# Nanobody substitutions against an S4 domain protein

The target is an RNA-binding S4 domain-containing protein from Actinomycetota, possibly a single domain of it: MTSEPVIEVPIHDDAIRLGQLLKLSGVVEDGAEARELIQTGRVSVDGEVETRRAHQVAPGSRVELPGVVLTVVHAGTES

The starting nanobody, numbered sequentially along its chain, is: DVQLQASGGGSVQAGGSLRLSCVASQNIDERYSLGWYRQVPGSQRERVALILGNLIRYAGSVEGRFTISRDNAKNSIYLQMNNLKPEDSAVYYCRAMFGTEYWGQGTQVTVSS

Structure prediction before any mutation:
């Protein structure tokens, strides 16, 4: 079983809405595209399908999409 | 900063093919959301194709005709354009995004009937 690429997405706040995370990562262009992707059940957060674009995602969470995995981290966590 | 250099544009008859290339000045790996966009004068730039990791998305008007790809060893992004139509005529731009957007200079594609 081949793992999908895992991409770290830094955020400055304590959490980010799922739809905004997808915009920040460059997966979608706008909120309408984000809502469509999320509401069709293509996105999982920490192993569970999430259909709410306003769901808060915190650093340490794993967000899975077809073809890519996003991990949320604190901005400035680099050495 | 990432600098992007797009090339491969030109003139072609309808039904023809072109392959666009975009070379980055530094290593672009799977963390970057890479895309091709196009713009005709007087219109907004529109996304044609996106690749992030193994996720690929196309604009509906080009699906089945265009293929985006990446070659990390060559720091390059490609757009294979087949069965070209006059409405595909535009300036094409490559984009790389990881927190910040980086854009290439455009390359003109002109499709004549």
């Amino acid at each position: 079983m081949t793992s999908e690429p895992v991409i770290e997405v830094p955020i400055h706040d304590d959490a980010i809405r799922l739809g905004q995370l997808l915009k920040l990562s460059g997966v979608v262009e706008d909120g309408a595209e984000a809502r469509e992707l999320i509401q069709t059940g293509r996105v999982s957060v920490d192993g569970e399908v999430e259909t709410r674009r306003a769901h808060q995602v915190a650093p340490g969470s794993r967000v899975e999409l077809p073809g890519v995995v996003l991990t949320v981290v604190h901005a400035g966590t680099e050495s | 900063d990432v600098q992007l250099q797009a090339s491969g544009g030109g003139s072609v008859q309808a039904g023809g093919s072109l392959r666009l290339s975009c070379v980055a000045s530094q290593n672009i790996d799977e963390r970057y959301s890479l895309g091709w966009y196009r713009q005709v004068p007087g219109s907004q730039r529109e996304r044609v194709a996106l690749i992030l990791g193994n996720l690929i998305r196309y604009a509906g008007s080009v699906e089945g005709r265009f293929t985006i790809s990446r070659d990390n060893a060559k720091n390059s992004i490609y757009l294979q354009m087949n069965n070209l139509k006059p409405e595909d005529s535009a300036v094409y731009y490559c984009r790389a995004m990881f927190g910040t957007e980086y854009w290439g200079q455009g390359t003109q594609v002109t499709v004549s009937s």

All structures and binding effects described here come from computation, not measurement.

## CDR3 and CDR2 around target residues 24–27

Does M97F in the binder help, hurt or leave binding unchanged?

It is predicted to hurt. In CDR3, M97 rests against target L24 and G26, whereas phenylalanine keeps only L24. Binder R47 and R95 also lose their salt bridges to target E29, and binder Y37 stops packing against it. The rigid ring may fit less well than flexible methionine, so the starting design remains the parent sequence.

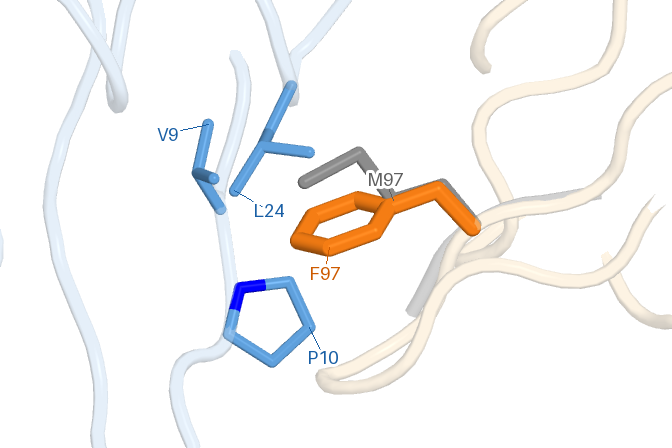
M97F near target V9, P10 and L24, with the old binder overlaid on the new pose (old side chain gray, new orange, target blue). Throughout, dashed lines are the polar contacts of just the one model drawn; the text goes by what most predictions agree on, which may be fewer bonds.

What is the net effect of L55Y on binding?

A predicted gain, and this mutant becomes the parent sequence. In CDR2, tyrosine lies against target V27 and V68, just as leucine does. The partners are unchanged, but the broader ring may cover these hydrophobic side chains more fully.

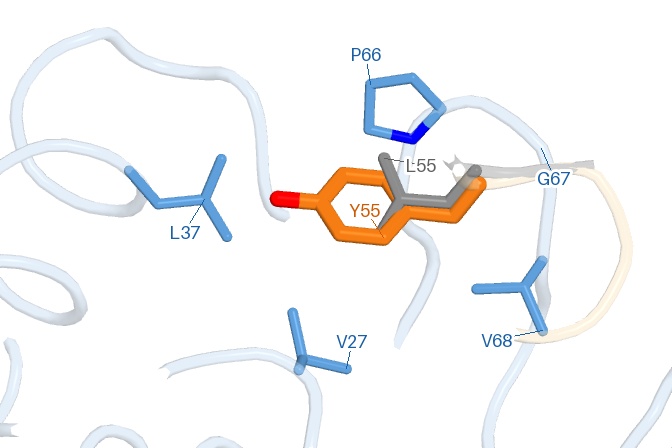
L55Y among target V27, L37 and P66 to V68.

Would you expect L50I+N54D to destabilise the complex?

Yes, the modelled complex is less stable, and the pair is dropped. Within CDR2, I50 still meets target V27, and D54 keeps the contacts with target P5 and G67. The hydrogen bond to target E4 disappears, plausibly because aspartate repels glutamate, although isoleucine could share the blame.

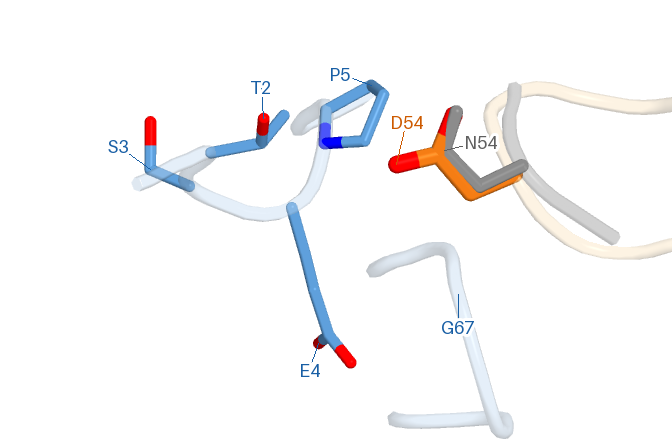
N54D beside target E4, P5 and G67.

## CDR1 and CDR2 along target P5, I7 and V27

How does E30V+G53Y rate: helpful, harmful or neutral?

Very harmful, by prediction. In CDR1, E30 only grazes target P5 and I7, and valine grazes I7 alone. In CDR2, tyrosine presses against P5 and I7, where glycine makes little contact. Binder G99 gains a backbone hydrogen bond to target L24, but binder R57 loses its salt bridge to target E33. Added bulk may shift the binder, though neither substitution is tested alone.

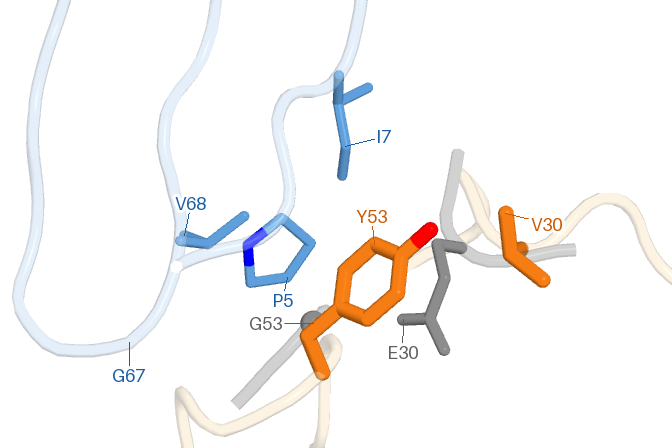
E30V+G53Y with target P5, I7, G67 and V68.

What happens to binding overall when the parent sequence takes E30I+S33A?

Computed binding improves, and both CDR1 substitutions are carried forward. I30 settles against target P5, a nonpolar partner that should suit it better than it suits glutamate. A33 stays against target G26 but gives up serine's hydrogen bond to that backbone. Binder R47 now hydrogen-bonds to the backbone of target V27, and binder Y55 reaches target P66. The credit cannot be divided between the two.

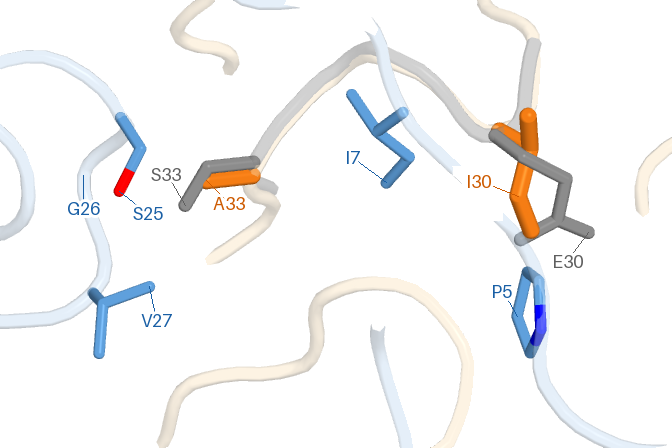
E30I+S33A near target P5, I7 and S25 to V27.

Is Y55F likely to destabilise the complex?

No, predicted stability stays about the same, and Y55 is retained. Phenylalanine keeps target V27, P66 and V68 and adds L37, while binder L52 gains contact with V27. This suggests that the ring matters more here than the hydroxyl.

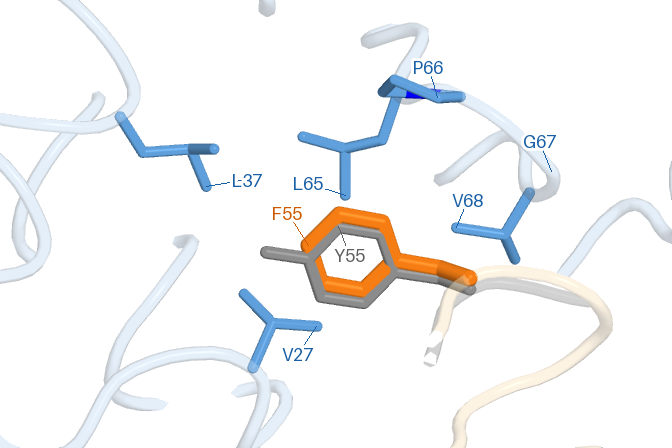
Y55F among target V27, L37, P66 and V68.

Does R31I+L50T help, hurt or make no difference?

It hurts predicted binding badly. I31 preserves arginine's packing against target I7, but T50 loses target V27 and merely brushes E29. The bond from binder R47 to the V27 backbone also goes. Small, polar threonine is probably a poor cover for valine, although removing the charge at binder position 31 may contribute.

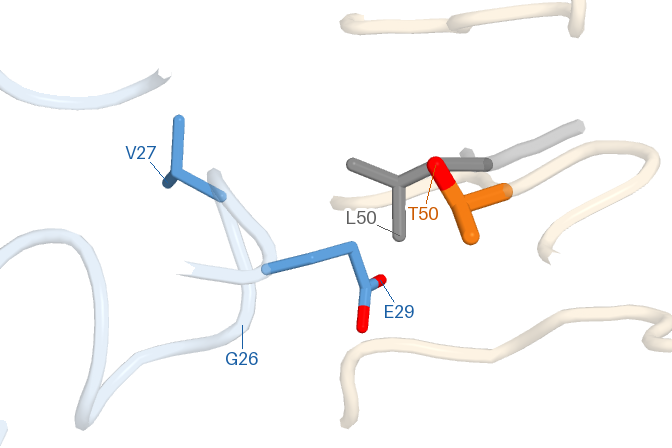
L50T beside target G26, V27 and E29.

## CDR3 and the edge of CDR2

What is the net effect of R57L+M97K?

Essentially none is predicted, so the parent sequence stands. By now binder R57 only skims target E33 and L37, and leucine similarly skims V27 and E33. K97 lies along target L24 and G26, its long hydrocarbon stem apparently standing in for methionine. Binder L52 picks up target V27 and binder R95 bonds to the G26 backbone, without evident benefit.

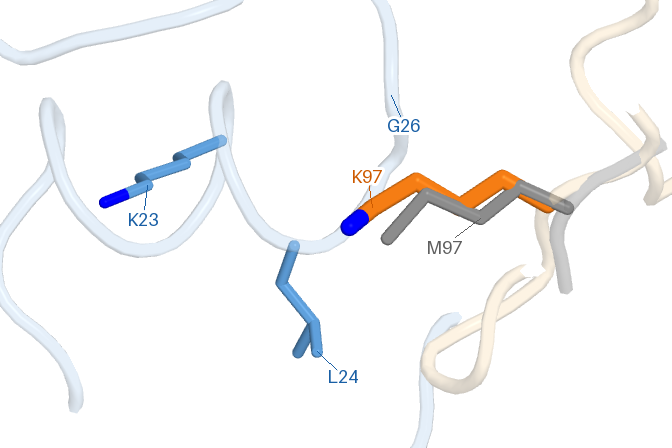
M97K next to target K23, L24 and G26.

Would you expect M97K+F98H to weaken the complex?

No, the complex is predicted to be stabilised, and this mutant becomes the parent sequence. K97 keeps target L24 and G26 and hydrogen-bonds to the backbone of target K23. H98 trades phenylalanine's packing against target P10 for a hydrogen bond to target E78, and binder G99 bonds backbone to backbone with L24. Since the previous mutant also carries K97, histidine or the combination may be responsible.

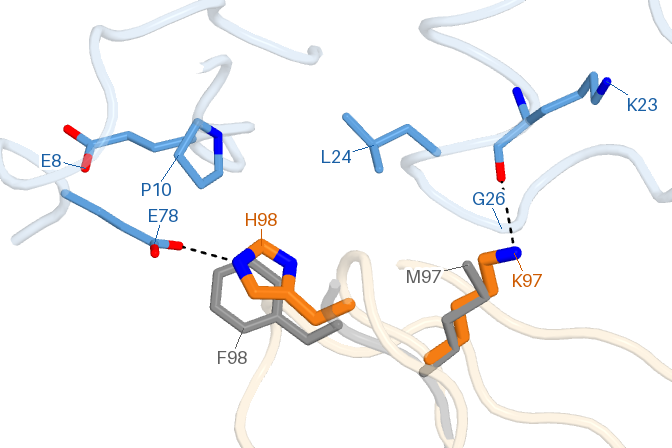
M97K+F98H with target P10, K23, L24, G26 and E78.

## CDR2 and neighbouring binder R31

Is R31L+G53S helpful, harmful or neutral?

It is predicted to be very harmful. In the parent sequence, R31 lies against target I7 and now forms a salt bridge with target E78, while G53 lightly touches target P5, I7, G67 and V68. The mutant cannot be placed reliably on the target, so lost charge and crowding are only possible explanations.

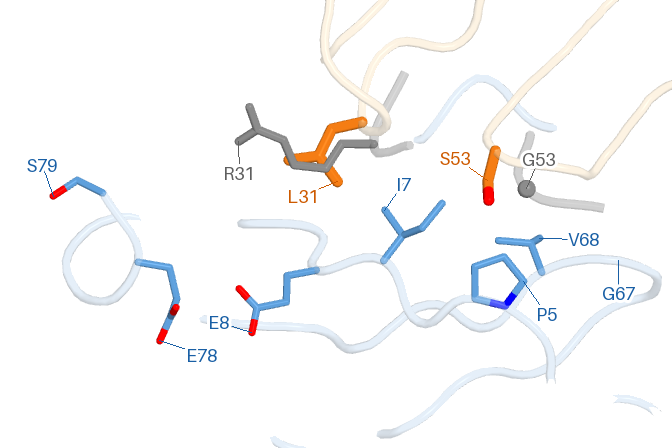
R31L+G53S near target P5, I7, G67, V68 and E78.

What does R57L alone do to overall binding?

Computed binding hardly changes, and R57 stays. The arginine has no consistent target partner in this parent sequence, and leucine makes only glancing contact with target V27 and E33. The position appears peripheral here, despite its salt bridge in the starting design.

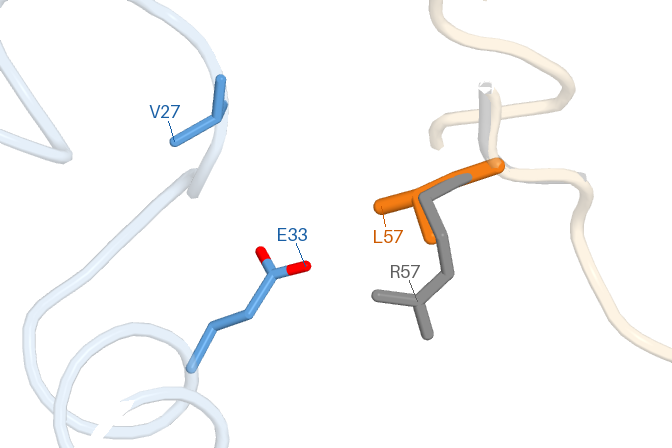
R57L near target V27 and E33.

Should L50P+G53N be expected to destabilise the complex?

Yes, severely, according to the prediction. No trustworthy bound arrangement emerges, leaving the new contacts unknown. Proline removes the leucine that covers target V27 and could distort the binder's backbone, while asparagine may not fit where glycine approaches the target.

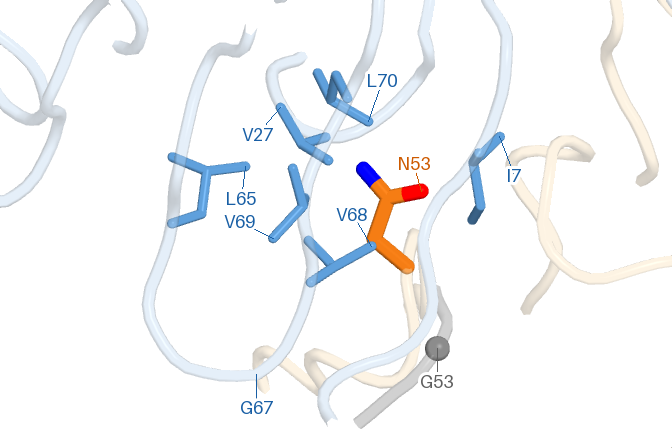
G53N overlaid on the earlier design's pose, near target I7, V27, G67 and V68.

How would you rate L52M+N54V for binding?

It hurts greatly in the prediction, again with no dependable placement. In the parent sequence, L52 spans target I7 and V27. N54 hydrogen-bonds to target E4, nestles against P5 and G67, and pairs its backbone with that of G67. Valine cannot make the side-chain bond and may strain the loop, but methionine's part is unresolved.

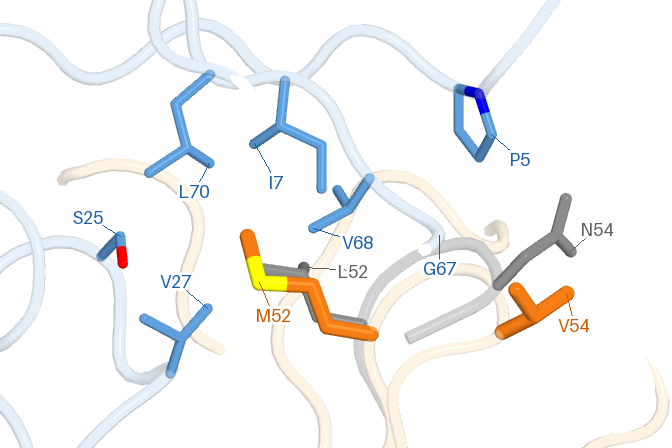
L52M+N54V with target P5, I7, V27 and G67.

What is the net result of R31K+G53Y?

A loss of predicted binding. K31 preserves the salt bridge to target E78 but lets go of I7, and Y53 leans on target P5 and V68. Binder L52 gains V68 and binder H98 bonds to the backbone of target E8, yet binder N54 loses its bond to target E4. The ring may again be making contacts at its neighbours' expense, though lysine could also matter.

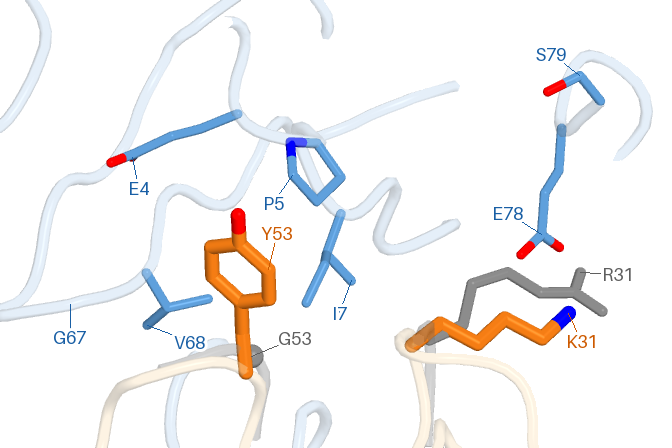
R31K+G53Y among target E4, P5, I7, V68 and E78.

## Positions across the three CDRs

Would Y55F+K97R make the complex less stable?

Yes, the modelled complex is far less stable. F55 keeps tyrosine's partners and adds target L37. R97 still bonds to the backbone of target K23 but no longer rests on L24 and G26, and binder G99 loses its bond to L24. A renewed salt bridge from binder R57 to target E33 does not compensate. Because Y55F alone is neutral in an earlier parent sequence, the bulkier arginine is the likelier cause.

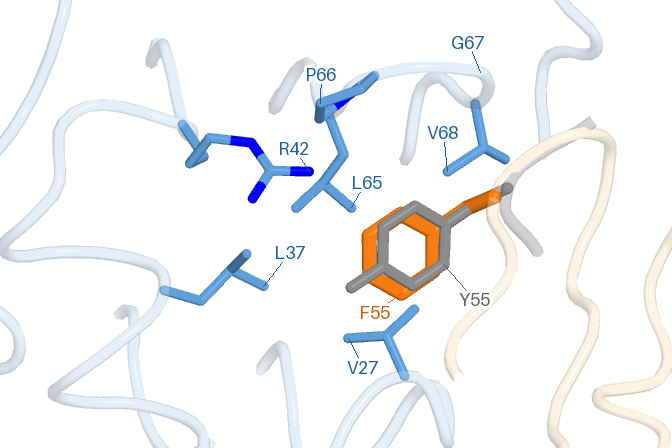
Y55F with target V27, L37, P66 and V68.

Does L34V help, hurt or do neither?

Neither, by prediction, and L34 stays. This CDR1 position makes no lasting target contact with either side chain and probably points into the nanobody's core. Binder L52 gains contact with target V68, to little apparent effect.

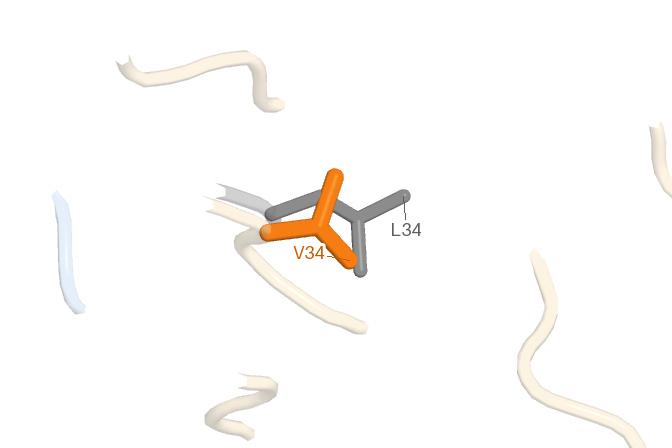
L34V, with no target residue close enough to draw.

## What the target wants from a binder

The best design carries E30I+S33A+L55Y+M97K+F98H. It has a confidently modelled interface and is predicted to bind far better than the starting nanobody.

Its sequence is: DVQLQASGGGSVQAGGSLRLSCVASQNIDIRYALGWYRQVPGSQRERVALILGNYIRYAGSVEGRFTISRDNAKNSIYLQMNNLKPEDSAVYYCRAKHGTEYWGQGTQVTVSS

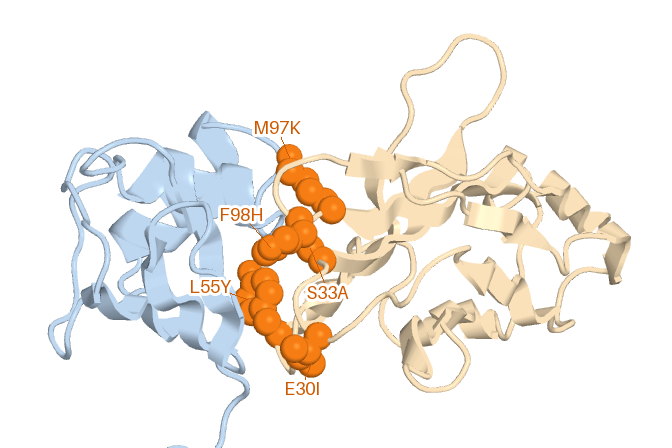
The final complex, with the target pale blue, the binder pale orange and side chains that differ from the start as orange spheres.

The predictions favor nonpolar cover for target P5, I7, V27 and V68, supplied by binder I30, L50, L52 and an aromatic ring at 55, with small A33 against target G26. At binder position 97, they favor a slender, flexible chain that lies along both target L24 and G26, with lysine faring best alongside H98.

Around these contacts, the favored design meets the target's acidic residues with positive charges and hydrogen-bond donors. Binder Y37, R47 and R95 engage target E29, and R47 also pairs with target E33. Binder N54 meets target E4, while binder R31 and H98 meet target E78.

The predictions disfavor phenylalanine and probably arginine at binder position 97. Every mutant that replaces binder R31, L50, L52, G53 or N54 also fares worse, so these are sensible to keep, although that evidence comes entirely from paired substitutions. Binder positions 34 and 57 tolerate the substitutions tried but show no predicted gain.